Designing a nanobody against a Tox-PL-2 domain

How can a binder grip a surface made largely of charged side chains and exposed backbone, with only a few greasy patches? Water already satisfies such polar groups, so a binder that covers them must offer well-placed partners in return. That is the problem at this site on a Tox-PL-2 domain-containing protein from Cyanobacteriota.

The target sequence is: MGSLSREEIYQALGNISIQFGNLECDKCAIALKSWSDGNGIEAKILKLRTKKRNDFFIISDRYGDSESITDNGIHYGVEVLGLVFDNLSPQGLPRDEWINDFSCRSGEFYLEELDNF

The starting nanobody is: EVQLVESGGGVVQPGGSLRLSCAASGFTVRFRHLYWYRQAAGIERELIASISGEDDTEYVDSVKGRFTISRDNSENTMYLQMNSLRAEDTGLYYCARKLYTYGGPPRSYLYWGQGTLVTVSS

A model of the two together, with the target as the first chain:
């Protein structure tokens, strides 16, 4: 069995992403990371957190502005081969597009790269 | 695609009023830091008003008390209410949004529309 192509990897990650709903970004990220690790594919966990600790709401342009996509000011994604995947859509986004999809009341985020949870 | 489209400019007498609109598409205005800039002939663009994601507003001294920035999330639009207009308010008015890059050192830049012309005739 040969290695997976880039397109096959992205399709698999998208298929995982659609299994998770709003407020399940951590479960989605765990699943994406586990699948990637199991296939020997480098994956970075991206943790987006509002700068102010009392700012618990994040709005996503992809999800719409009627409700927050988090209840604690934190959102996770997993970057594989230059695209970030999360529970909000099956298509990966370049990192800058992923970050700019989000807004919060304070207007600023911290971004952390994690090797694991 | 991100777009910002300004409208509402025109010709007005000193002491008059205008309301400018900045219609956004490709992103939601809710919780965004948004800005109004203006540019008179022969002068660099200057920041004149801003609204934070928490709806805190700030103004340069020359417009404070006369201009009001606001946003309407249901129309995905930012506004600038301009009252007691003066000849020195004449210029091209731009709305702007800050965008971020994280591909190297974190940095930001402004994205803005094509502007709407305000002329205060004496």

None of these nanobodies has been made or assayed; every structure and outcome is computed. Residues are numbered sequentially along each chain, without an antibody numbering scheme. Each mutant is compared with the parent sequence, meaning the best design so far.

What happens when G103Y puts an aromatic ring into the binder's CDR3 loop? The mutant comes out ahead in the prediction and becomes the parent sequence. Glycine only grazes target D96, whereas tyrosine rests against it, and binder T101 gains a hydrogen bond to the same aspartate. The ring probably helps seat the loop against the target's helix.

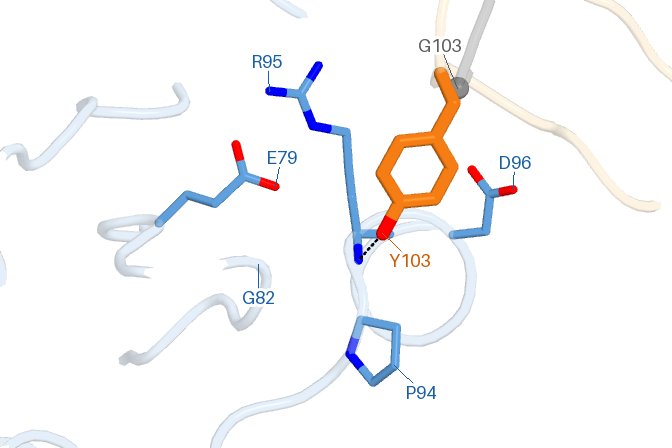
G103Y near target P94, R95 and D96, with the old side chain gray, the new one orange and target residues blue. Only one of the repeated predictions is pictured each time, with dashes for its possible hydrogen bonds; the text counts only contacts that most of the models share.

Does adding a hydroxyl in CDR1, through F31Y, make a difference? The prediction puts the mutant about level, so F31 stays. Both rings lie against target I59, C104 and R105, but tyrosine loses the contact with target S103. Binder R30 meanwhile trades a hydrogen bond to the backbone of target D65 for a salt bridge with its side chain. These shifts may cancel.

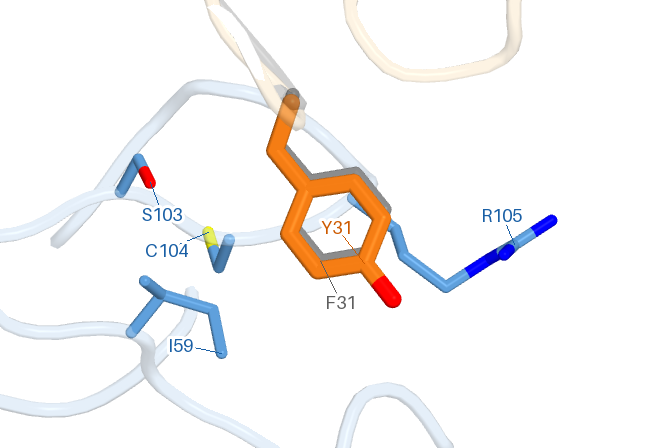
F31Y with target I59, S103, C104 and R105.

Can histidine stand in for the neighboring arginine, as R32H? This mutant comes out far behind. Arginine forms a salt bridge with target D61, hydrogen bonds to the backbone of target N100 and F102, and leans on target S103. With histidine, the nanobody cannot be placed reliably. A shorter, mostly neutral side chain presumably cannot span those partners.

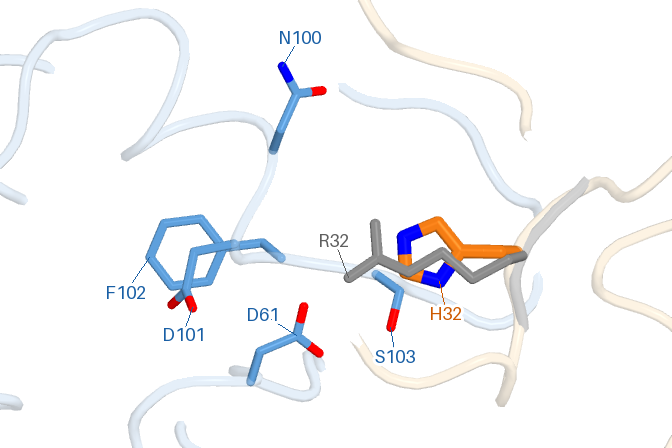
R32H with target D61, N100, F102 and S103.

How does E54Q fare, exchanging an acid for an amide in CDR2? It falls far behind in the prediction. The parent's glutamate makes a salt bridge with target K52 and lies alongside target R105, while the mutant has no dependable binding arrangement. Glutamine is nearly the same size, which suggests that negative charge matters beside these basic residues.

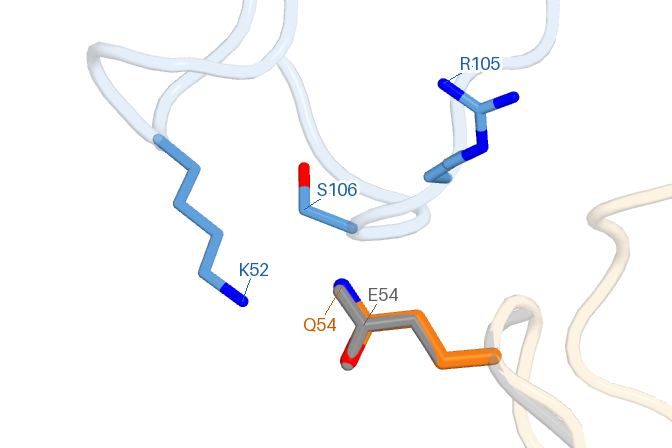
E54Q laid onto the parent's pose, near target K52, R105 and S106.

And G53I, one step back along CDR2? It too comes out far behind. Glycine makes only glancing contact with target R105, and the isoleucine mutant's placement is uncertain. The loop may need glycine's small size or unusual backbone angles.

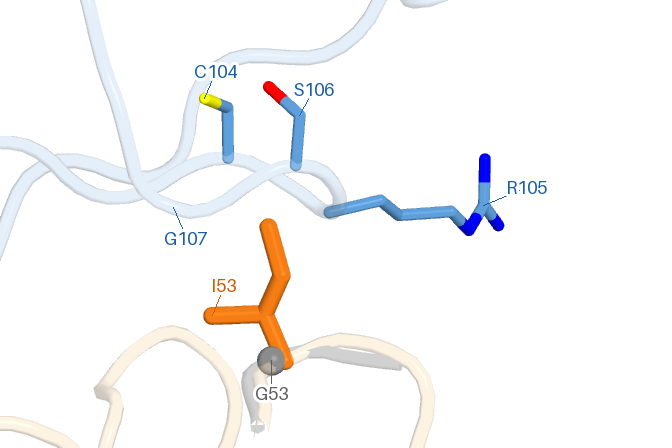
G53I laid onto the parent's pose, near target C104, R105, S106 and G107.

What does trimming a CDR3 tyrosine with Y102A do? The mutant comes out behind. Alanine keeps the backbone hydrogen bond to target D96 and nestles against target R95 and D96, but the ring's contacts with target I99 and L111 disappear. Binder T101 also loses its hydrogen bond to D96. Leaving that hydrophobic patch uncovered is a likely cost.

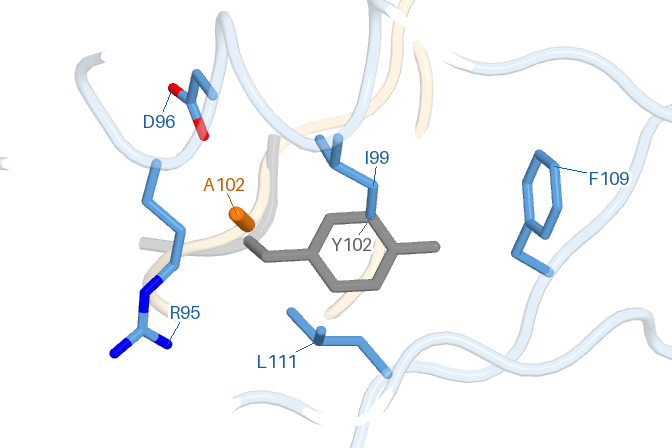
Y102A with target R95, D96, I99 and L111.

What about a positive charge in CDR3, from Y100K? The prediction leaves it far behind. Binder Y100 hydrogen bonds through its backbone to target N100 and also bonds to the backbone of target G107. Lysine has the same backbone, yet no convincing complex emerges, so the ring may help hold the loop in shape.

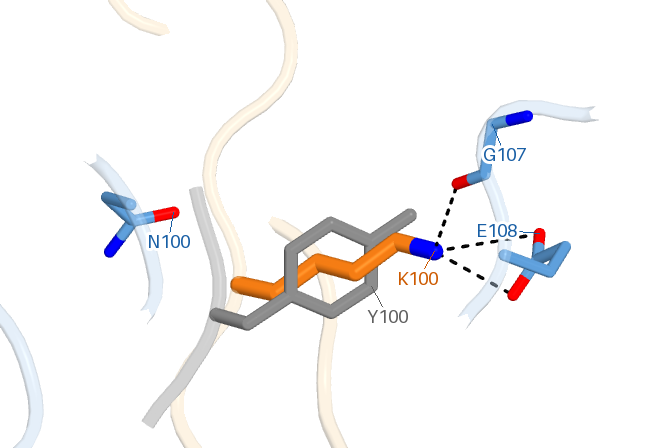
Y100K with target N100, G107 and E108.

Does Y100R, with its flat guanidinium group, behave differently? It also comes out far behind the parent sequence. The model cannot position this mutant with confidence, leaving the links to target N100 and G107 in doubt. Both substitutions suggest that a flexible cation is a poor replacement for this aromatic residue.

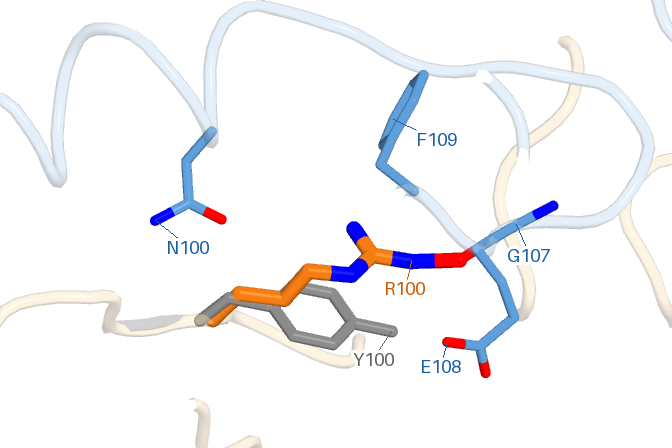
Y100R with target N100, G107, E108 and F109.

Back in CDR1, how does the large ring of R32W do? Far behind is where it lands, without a settled position on the target. Tryptophan has no charge to pair with target D61 and cannot reproduce arginine's fan of hydrogen bonds to the target backbone. As with histidine, the likely trouble is the loss of that chemistry.

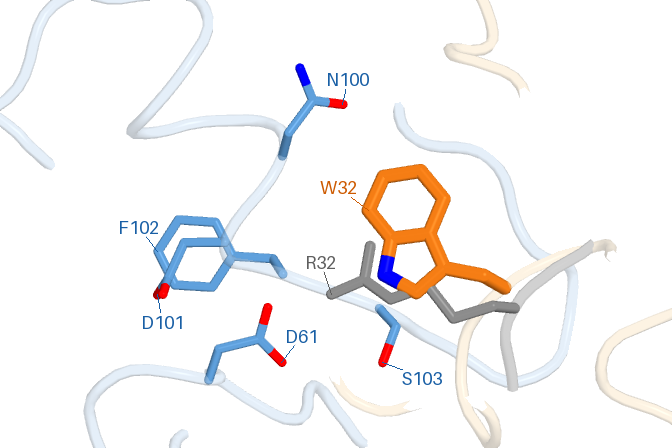
R32W laid onto the parent's pose, near target D61, N100, F102 and S103.

Could an aliphatic side chain serve in CDR3, as Y102I? The mutant comes out far behind. Tyrosine covers target I99 and L111, but isoleucine yields no trustworthy complex. Taken with alanine, this suggests that the position needs the ring's reach or flat shape as well as its greasiness.

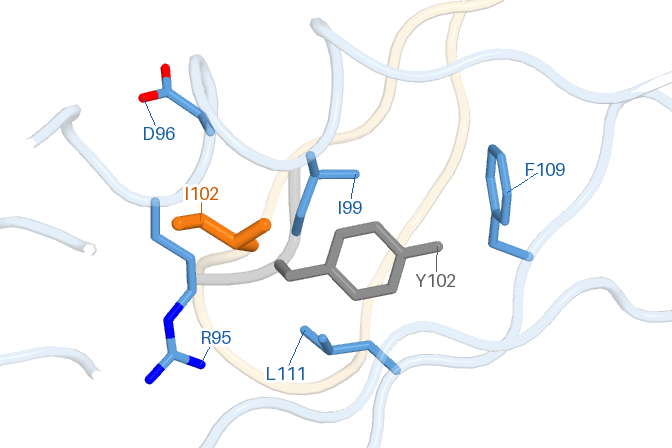
Y102I with target D96, I99, F109 and L111.

What if T101G removes the adjacent CDR3 side chain altogether? It comes out behind in the prediction. Threonine hydrogen bonds to target D96, whereas glycine has no hydroxyl to offer, and the mutant's placement is unclear. Added loop flexibility could also contribute.

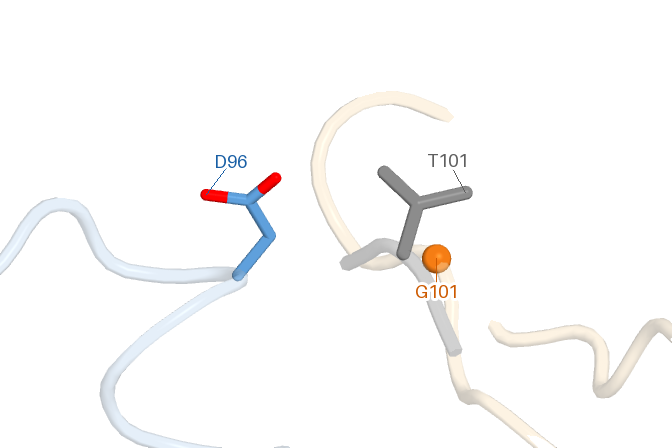
T101G beside target D96.

Can a single methyl group matter, as in the CDR1 mutation T28S? This mutant comes out ahead, and the parent sequence now carries T28S/G103Y. Like threonine, serine hydrogen bonds through its backbone to target D61, and both bonds to and rests against target D65. The unchanged contacts do not explain the gain.

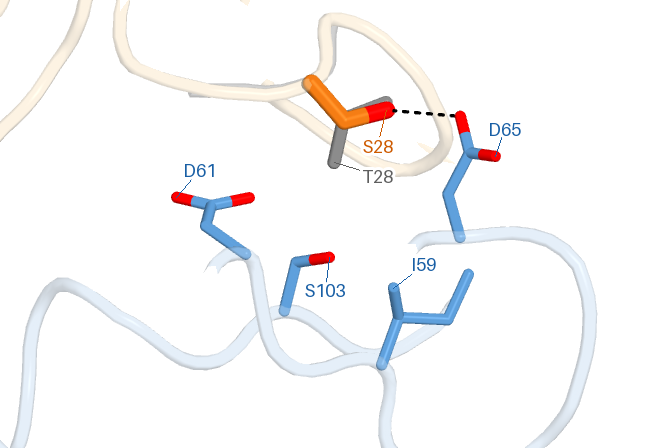
T28S with target I59, D61, D65 and S103.

How does a lysine in CDR3, T101K, compare? It finishes far behind the new parent. Threonine's hydrogen bond to target D96 gives way to a faint contact, despite the opposite charges. Elsewhere, binder H33 settles against target S106, and binder G53 and E54 gain backbone bonds with target R105, without rescuing the mutant. Together with glycine, this points to a preference for a short hydrogen bond donor.

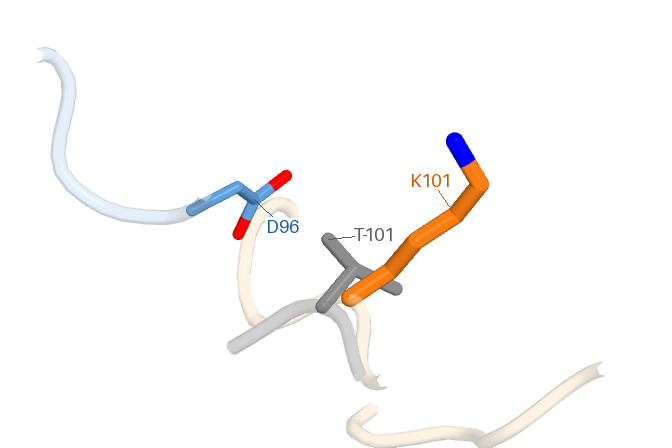
T101K beside target D96.

What follows from H33N, which puts a small amide in CDR1? The prediction places it behind. Histidine brushes target S106 and G107, while asparagine brushes only G107. Such light contacts say little about the cause.

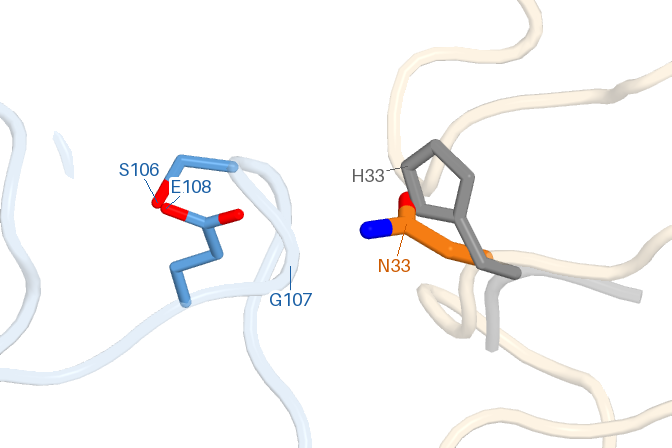
H33N with target S106, G107 and E108.

Does CDR2 accept a histidine, as E54H? The mutant comes out far behind. In the current parent, glutamate lies against target R105; with histidine, no reliable arrangement is found. Histidine and glutamine both remove the negative charge, again suggesting that this basic patch favors an acid.

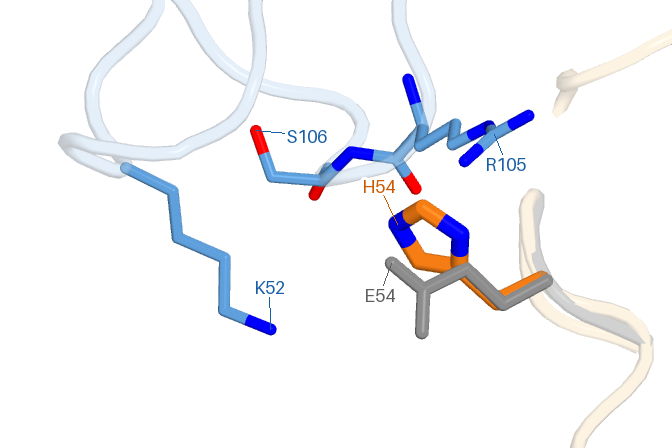
E54H laid onto the parent's pose, near target K52, R105 and S106.

What does S52I do, bringing a branched hydrophobic side chain into CDR2? It comes out ahead in the prediction and is kept. Neither serine nor isoleucine touches the target consistently. However, binder E54 gains a salt bridge and a backbone-to-backbone hydrogen bond with target R105, while binder Y100 and Y102 lose bonds to the backbone of target G107 and F109, respectively. Isoleucine may act indirectly by shaping CDR2.

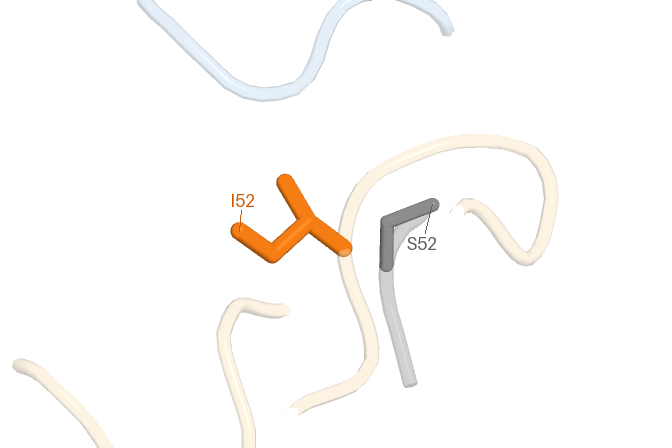
S52I, with no target residue close enough to be drawn.

The best design overall is T28S/S52I/G103Y. It comes out far ahead of the starting nanobody in the prediction, with moderate confidence in its modelled interface.

Its sequence is: EVQLVESGGGVVQPGGSLRLSCAASGFSVRFRHLYWYRQAAGIERELIASIIGEDDTEYVDSVKGRFTISRDNSENTMYLQMNSLRAEDTGLYYCARKLYTYYGPPRSYLYWGQGTLVTVSS

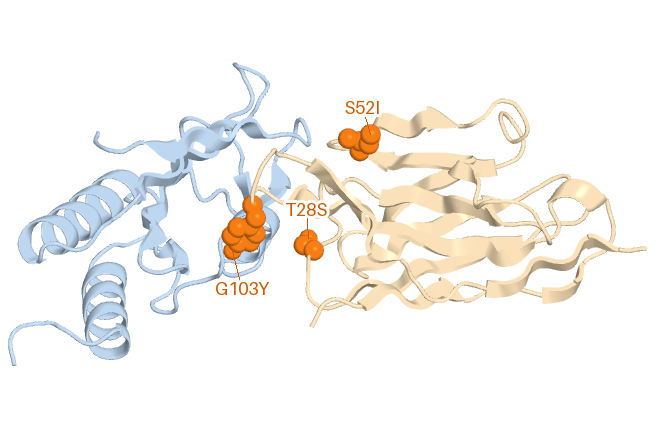
The final complex, with the target pale blue, the binder pale orange and side chains that differ from the start as orange spheres.

So what does this target want from a binder? In CDR1, the predictions favor arginine at position 32, pairing with target D61 and bonding to the target backbone from N100 to F102. Around it, serine at 28 meets target D61 and D65, binder R30 links to target D65 and S103, and either phenylalanine or tyrosine at 31 covers target I59 and C104. In CDR2, they favor glutamate at 54 facing target R105, supported by glycine at 53 and isoleucine at 52.

In CDR3, the favored set is tyrosine at 100 beside target N100, threonine at 101 bonding to target D96, tyrosine at 102 over target I99 and L111, and tyrosine at 103 against target R95 and D96.

The predictions argue against removing the binder's charges at 32 or 54, adding bulk at 53, replacing H33 with asparagine, or stripping the hydroxyl from 101 or the ring from 102. They also disfavor positive side chains at 100 and 101, where the nearby acids on the target are not enough to make a cation welcome.